Engineer: A phenylalanine juts from a helix at this site, between an aspartate and a glutamate. The target is an XRE-family helix-turn-helix DNA-binding transcriptional regulator from Flavobacterium terrigena, and the binder is a nanobody, numbered sequentially rather than by an antibody scheme.

Target sequence: MFTCKTNIKINIDIMSIDLQEIELYQKLIGLKVKELRVARNMSQNDLAFLCELDKQSISRIERGKTNITLKTSLILSKAFNVKIYDFYNIDVK

Starting binder: QVQLQESGGGLVQPGGSLRLSCAASGSPISKYFLGWYRQPPGKQREWVATIHPDGSTNYADSVKGRFAISRDNAKNTVYLQMNDLKPEDTAVYYCNANFRRRISWGQGTQVTVSS

Modelled complex:
């Protein structure tokens, strides 16, 4: 393990999106949605009702199993009265 | 669509109490998620309290134990009882009604907590 192999590995990582990173952000956004819902004493059904989404969609979002669309992000932001960027203002460190 | 008008704001000393009212017209409030939000000077609007159609309530941590949301469906009015007020509670208070993406806001009422 010397620098040559490490440099090649670093170069590849810079040029591509890590699948693990995508999954991490989906999970963190889902946790934020759940946090906002629970803080407001809403069930998943309550949030689904307010957003005109089905409960299963809310569940998948909260579990980090879906890449939410811009439309869905906006609908959620209005239901919670937060800015859309609040779902993406995440410190991953 | 429901129209909302807040009242009851004013100047109060720290430790004091105020009761805000939000009169609704155009629709019965019984089926709505109703809430209070506030906007402190120079800050974004923040959630304070919600009352659900089934009567259950929840509060922001900063106001738990001091504020109480309630509603009177017969008068079509939602209330916020604010006790043990602190300078950091100074804000414009807005009531909000939410039903299936239909969101209504009041005009706001100023609450100032100052010695």
């Amino acid at each position: 393990m010397f620098t040559c192999k490490t440099n090649i590995k670093i170069n590849i990582d810079i040029m591509s999106i890590d699948l693990q990173e995508i999954e991490l952000y989906q999970k963190l956004i889902g946790l934020k949605v759940k946090e906002l819902r629970v803080a407001r004493n809403m069930s998943q059904n309550d949030l689904a009702f307010l957003c005109e989404l089905d409960k299963q969609s809310i569940s998948r979002i909260e579990r980090g199993k879906t890449n939410i669309t811009l439309k869905t992000s906006l609908i959620l932001s209005k239901a919670f009265n937060v800015k859309i960027y609040d779902f993406y203002n995440i410190d991953v460190k | 669509q429901v129209q909302l008008q807040e009242s009851g704001g004013g100047l109060v000393q720290p430790g004091g109490s105020l009761r805000l009212s939000c009169a609704a017209s155009g629709s019965p409030i019984s089926k709505y998620f109703l809430g209070w939000y506030r906007q402190p000077p120079g800050k974004q609007r923040e959630w304070v309290a919600t009352i659900h159609p089934d009567g259950s309530t929840n509060y922001a941590d900063s106001v738990k134990g001091r504020f109480a949301i309630s509603r009177d469906n017969a008068k079509n009015t939602v209330y916020l009882q604010m006790n043990d007020l602190k300078p950091e509670d100074t804000a414009v208070y807005y009531c909000n009604a939410n039903f299936r993406r239909r969101i209504s806001w009041g005009q706001g009422t100023q609450v100032t907590v100052s010695s």

How do they meet?

Analyst: Every structure and outcome here is computed, and no binding has been measured. The binder's CDR1 touches target Asp46 and Leu50, while CDR2 follows the stretch from Ala39 to Met42. CDR3 covers Phe49 through Glu52 and reaches Ile75 and Lys78. Framework residues meet target Ala39, Arg40, Asn81, Lys83 and Tyr85.

Engineer: Does the N98Q mutant, in CDR3, bind the target more tightly than the starting design?

Analyst: Yes, it is predicted to bind more tightly. Binder Asn98 rests against target Leu50, whereas Gln98 hydrogen-bonds to the backbone of target Ala79. The extra methylene probably brings the amide within reach. Binder Arg101 loses its packing against target Cys51, but the swap is carried forward.

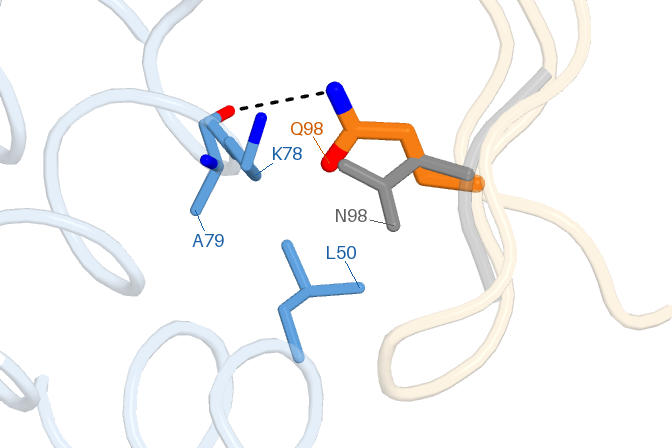
N98Q near target Leu50, Lys78 and Ala79, with the old side chain gray, the new one orange and target residues blue. In every panel, a dashed line is a polar contact in that particular model; the text counts only contacts that most of the models share.

Engineer: Does S56R in CDR2, together with F99Y in CDR3, bind more tightly than the best design so far?

Analyst: Yes, more tightly in the model. Binder Ser56 only grazes target Asn41, while Arg56 hydrogen-bonds to its backbone and forms a salt bridge with target Asp46. Binder Thr57 also gains a backbone hydrogen bond to Asn41. Tyr99 lies against target Phe49 as Phe99 does. The contacts point to the arginine, though this mutant cannot separate the swaps. Both are kept.

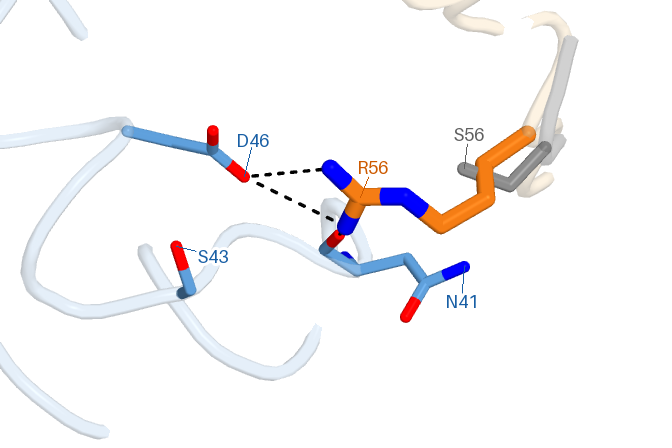
S56R beside target Asn41, Ser43 and Asp46.

Engineer: What are Y99M and R101Y, both in CDR3, likely to do to binding?

Analyst: Likely diminish it greatly, and the model finds no reliable placement for the binder. The swaps remove the ring against target Phe49 and the arginine that hydrogen-bonds to the backbone of target Leu50 and Cys51. Either could be responsible, and neither is kept.

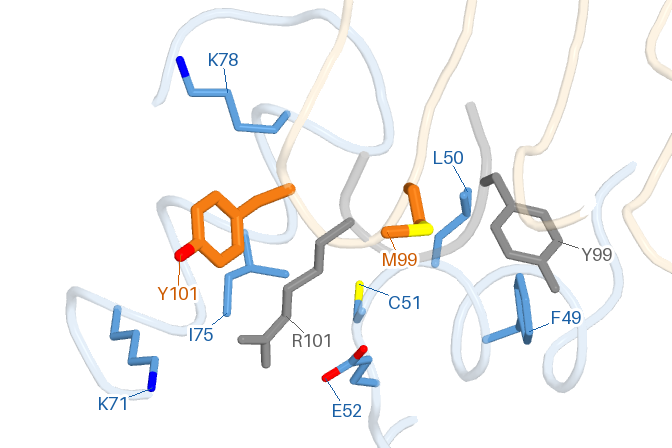
R101Y and Y99M among target Phe49, Leu50, Cys51, Glu52 and Ile75.

Engineer: Does the mutant with F33H in CDR1 and Y99A bind more tightly than the best design so far?

Analyst: No, predicted binding is essentially unchanged. Binder His33 retains the contacts of Phe33 with target Asp46 and Leu50 but loses Phe49, which Ala99 only brushes. Binder Arg101 trades its hydrogen bond to target Cys51 for a salt bridge with Glu52. Covering Phe49 with a ring seems dispensable in this combination. The design stays as it is.

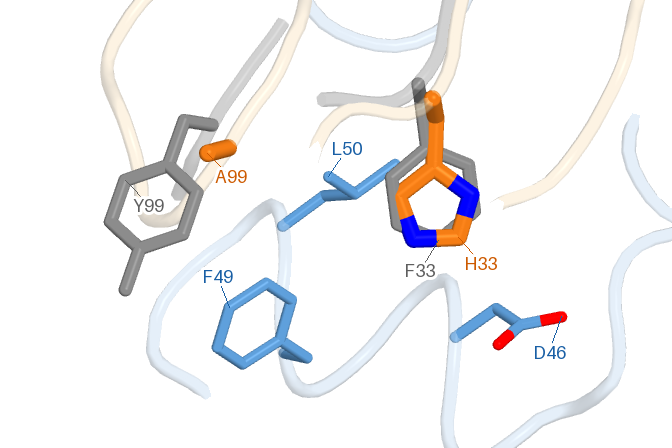
F33H and Y99A beside target Asp46, Phe49 and Leu50.

Engineer: Does R56Y bind more tightly than the best design so far?

Analyst: No, less tightly, by the prediction. Binder Tyr56 hardly reaches target Asn41. The arginine's hydrogen bond there and its salt bridge with target Asp46 disappear, as does the bond from binder Thr57. This suggests that a long, positive side chain matters more than bulk, and Arg56 stays.

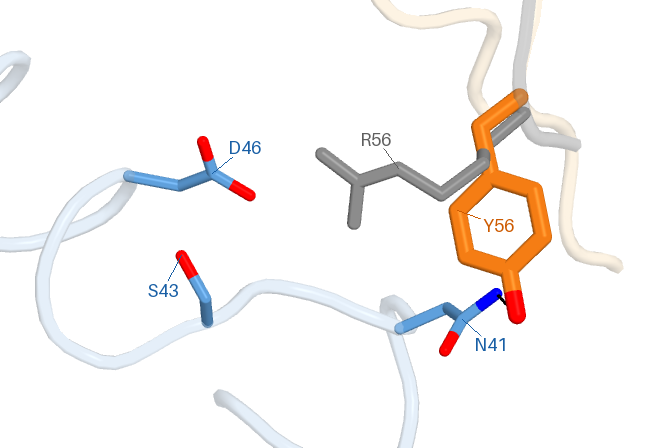
R56Y near target Asn41, Ser43 and Asp46.

Engineer: What are F33I and R56T likely to do?

Analyst: Likely diminish binding sharply, with no dependable complex predicted. Threonine cannot replace the binder's salt bridge to target Asp46, and isoleucine puts a branched side chain where a flat ring meets target Asp46, Phe49 and Leu50. Their shares of the loss are unknown, and both are dropped.

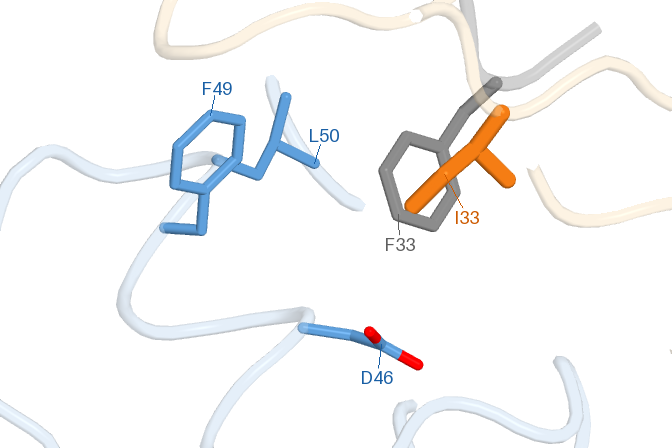
F33I beside target Asp46, Phe49 and Leu50.

Engineer: Does the mutant combining R56N and Y99K bind more tightly than the best design so far?

Analyst: No, binding is predicted to be far weaker, and the binder's position becomes uncertain. Asparagine lacks the reach and charge that pair binder Arg56 with target Asp46, while lysine brings a charge next to the hydrophobic target Phe49. Both are plausible causes, and neither swap is kept.

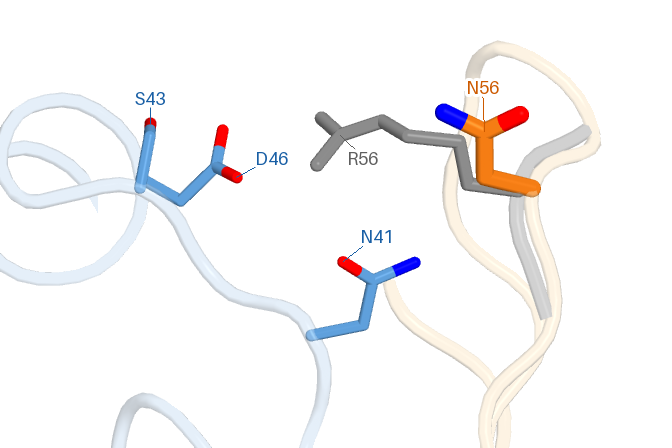
R56N laid onto the earlier design's pose, near target Asn41, Ser43 and Asp46.

Engineer: Does R101P bind more tightly than the best design so far?

Analyst: No, much less tightly in the prediction, which yields no trustworthy arrangement. Binder Arg101 bonds backbone to backbone with target Leu50, and its side chain lies against target Glu52 and Ile75. Proline has no backbone NH to donate and restricts the loop's shape, so it probably disrupts this pairing. It is discarded.

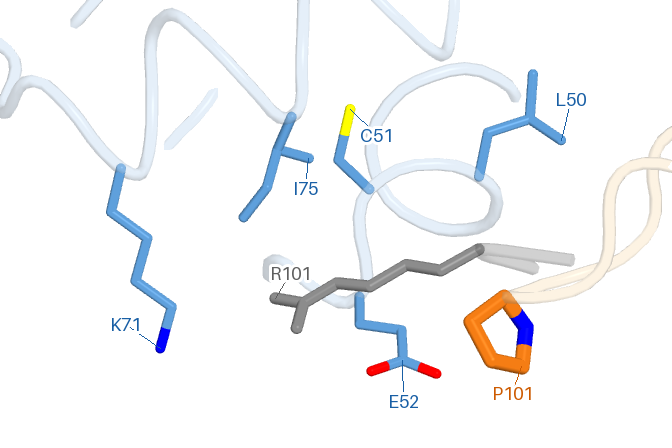
R101P near target Leu50, Cys51, Glu52, Lys71 and Ile75.

Engineer: What is Q98Y likely to do to binding?

Analyst: Likely reduce it severely, as the model cannot settle on a docked position. Binder Gln98 fits against target Ala79 and hydrogen-bonds to its backbone. A space that accepts asparagine and favors glutamine may be too tight for a rigid ring. Gln98 remains.

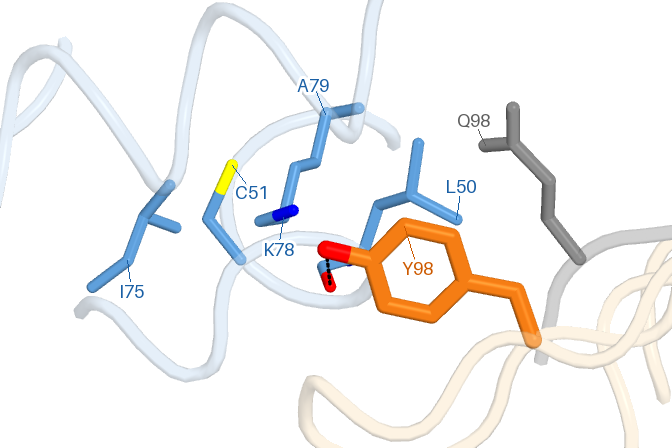
Q98Y among target Leu50, Cys51, Ile75, Lys78 and Ala79.

Engineer: Does the mutant with Y99G and R100H in CDR3 bind more tightly than the best design so far?

Analyst: No, predicted binding is far weaker, without a credible complex. Binder Tyr99 and Arg100 both touch target Phe49, and Arg100 forms a salt bridge with target Glu52. Histidine is shorter and mostly neutral, and glycine may loosen the loop. The earlier tolerance of Ala99 casts suspicion on the histidine but does not clear glycine. Both are dropped.

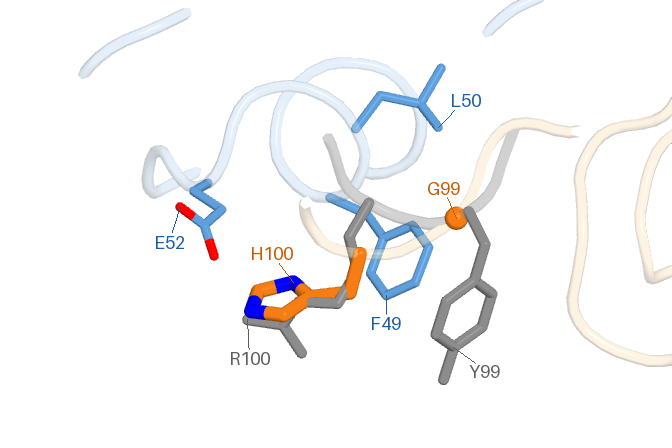
R100H and Y99G near target Phe49, Leu50 and Glu52.

Engineer: Does F33Y with R100D bind more tightly than the best design so far?

Analyst: No, far less tightly in the model, and no placement is convincing. Binder Asp100 would face target Glu52 with a like charge in place of a salt bridge. Tyr33 adds a hydroxyl near target Asp46 and Leu50. Repulsion is a reasonable guess, but the swaps are not separated, and neither is kept.

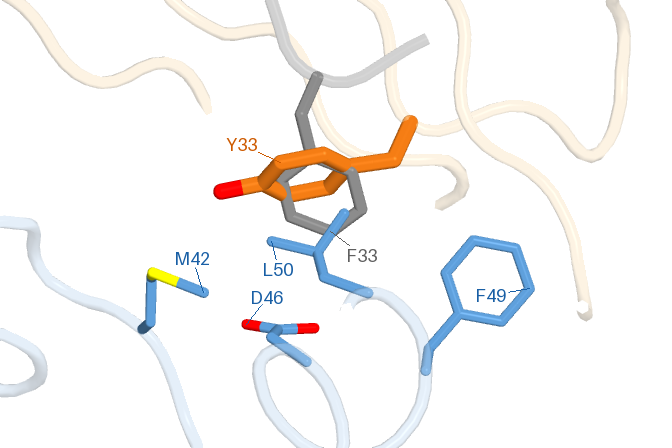
F33Y beside target Met42, Asp46, Phe49 and Leu50.

Engineer: What is R101N likely to do?

Analyst: Likely diminish binding. Binder Asn101 still touches target Glu52, but the hydrogen bonds to target Leu50 and Cys51 and the contact with Ile75 are gone. Removing a positive charge near target Lys71 apparently does not compensate. A short, neutral side chain may hold the loop less well, so Arg101 stays.

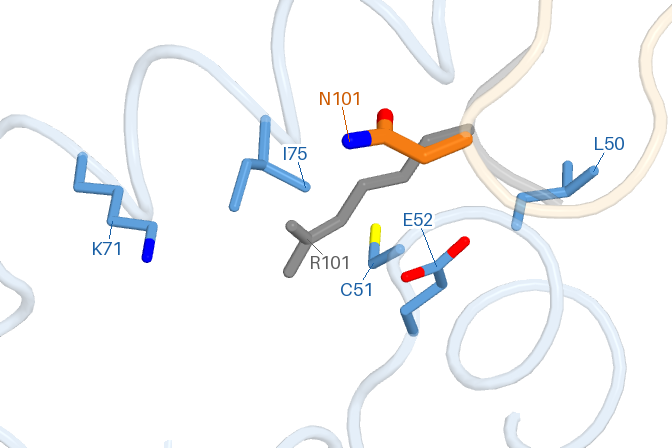
R101N near target Leu50, Cys51, Glu52, Lys71 and Ile75.

Engineer: Does the R101K mutant bind more tightly than the best design so far?

Analyst: No, modelled binding is about the same. Binder Lys101 preserves the backbone pairing with target Leu50 and lies along Cys51 and Glu52, though it gives up the Cys51 hydrogen bond and the Ile75 contact. Set beside asparagine and proline, this suggests that a long, positive residue supporting that pairing is enough. The design keeps arginine.

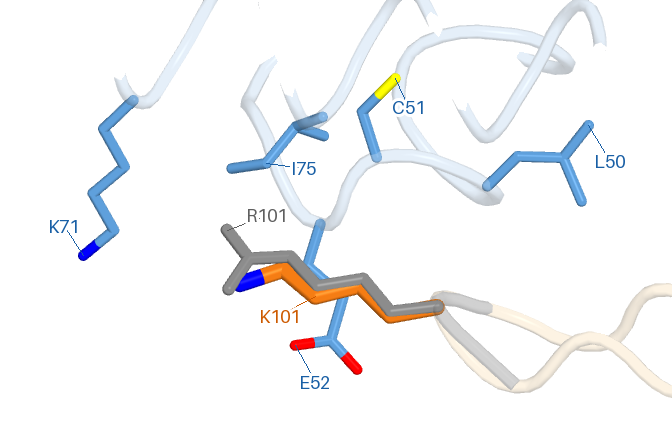
R101K near target Leu50, Cys51, Glu52, Lys71 and Ile75.

Engineer: Does T57Y in CDR2 bind more tightly than the best design so far?

Analyst: Yes, much more tightly, according to the prediction. Binder Tyr57 makes the same backbone hydrogen bond to target Asn41 as Thr57. Around it, binder Arg56 closes against Asn41, Asn58 shifts its packing from Asn41 to target Ala39, and Arg101 gains a salt bridge with target Glu52. The binder may seat better overall, but the tyrosine's own contacts do not explain so large a gain. The swap is carried forward.

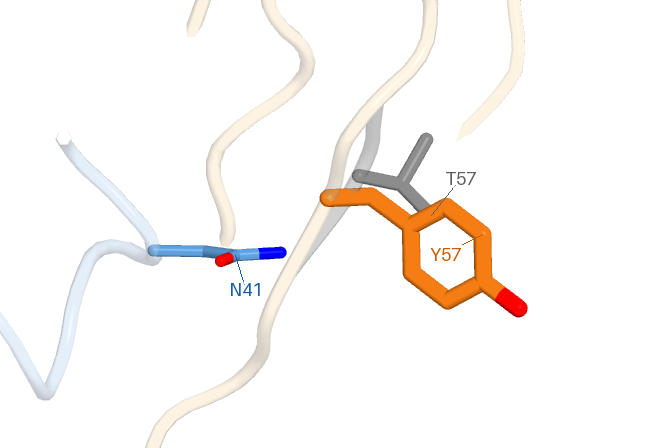
T57Y beside target Asn41.

Engineer: What is Y57I likely to do to binding?

Analyst: Likely weaken it. Binder Ile57 loses the backbone hydrogen bond and only skims target Asn41. Binder Asn58 shifts back, and the salt bridge between Arg101 and target Glu52 is lost. Hydrophobicity alone seems insufficient, and the side chain may act by influencing where the backbone lies. Tyr57 stays.

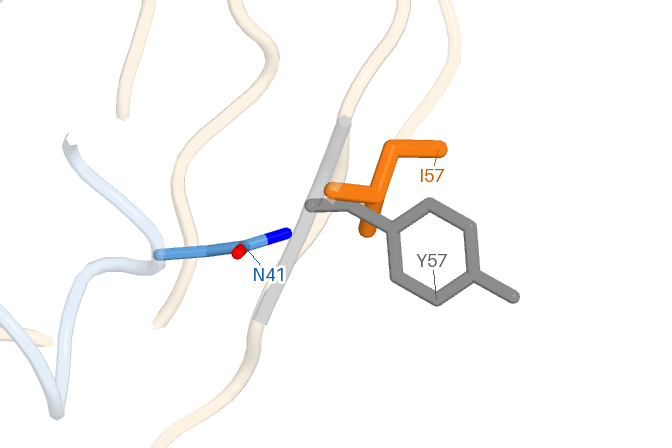
Y57I beside target Asn41.

Engineer: Does the F33L mutant bind more tightly than the best design so far?

Analyst: No, predicted binding is essentially unchanged. Binder Leu33 makes only glancing contact with target Met42 and Leu50, where Phe33 meets Asp46, Phe49 and Leu50. Binder His52 gains contact with target Asn41, and Arg100 gains a salt bridge with target Glu52, which may offset the loss. Phe33 is retained.

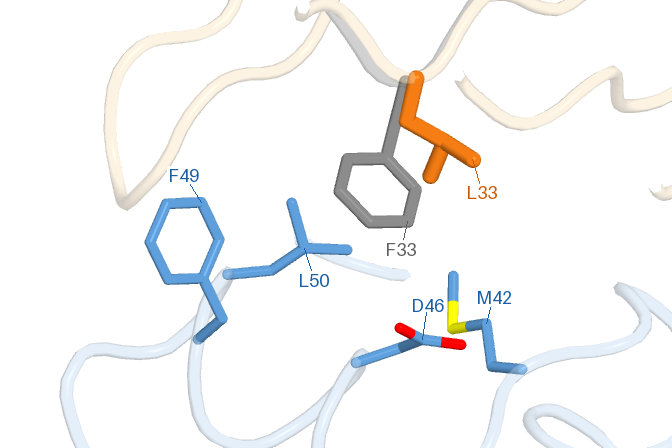
F33L near target Met42, Asp46, Phe49 and Leu50.

Engineer: Which design comes out best overall?

Analyst: The one carrying S56R, T57Y, N98Q and F99Y. Its interface is modelled with confidence, and it is predicted to bind far better than the start.

Final binder: QVQLQESGGGLVQPGGSLRLSCAASGSPISKYFLGWYRQPPGKQREWVATIHPDGRYNYADSVKGRFAISRDNAKNTVYLQMNDLKPEDTAVYYCNAQYRRRISWGQGTQVTVSS

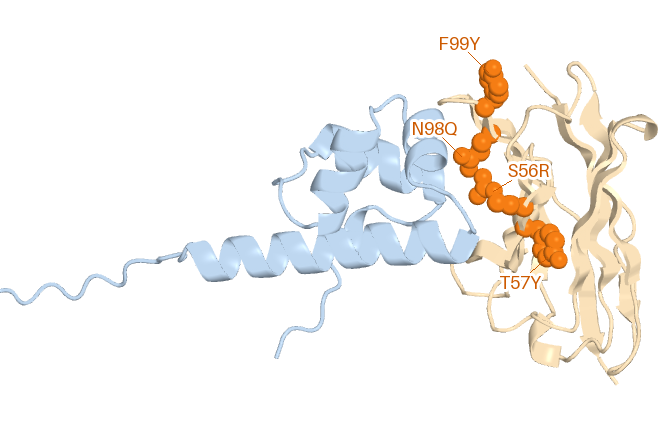
The whole final complex, with the target pale blue, the binder pale orange and side chains that differ from the start as orange spheres.

Engineer: What does this target want from a binder?

Analyst: The predictions favor hydrogen bonds to its backbone, supported by positive charges near its acidic residues. In CDR2, that means Arg56 reaching target Asn41 and Asp46, with Tyr57 beside it. In CDR3, it means Gln98 reaching target Ala79, and arginine or lysine at 101 along target Leu50 to Glu52. Binder Arg100 also looks worth keeping near Glu52, though it is only ever swapped alongside another residue. The framework contacts persist but go untested.

Binder positions 33 and 99 appear more forgiving, accepting Leu33 alone or His33 with Ala99. The predictions disfavor tyrosine at 56 or 98, isoleucine at 57, and proline or asparagine at 101. On the weaker evidence of paired swaps, they also argue against short, neutral residues at 56 and a negative charge facing target Glu52.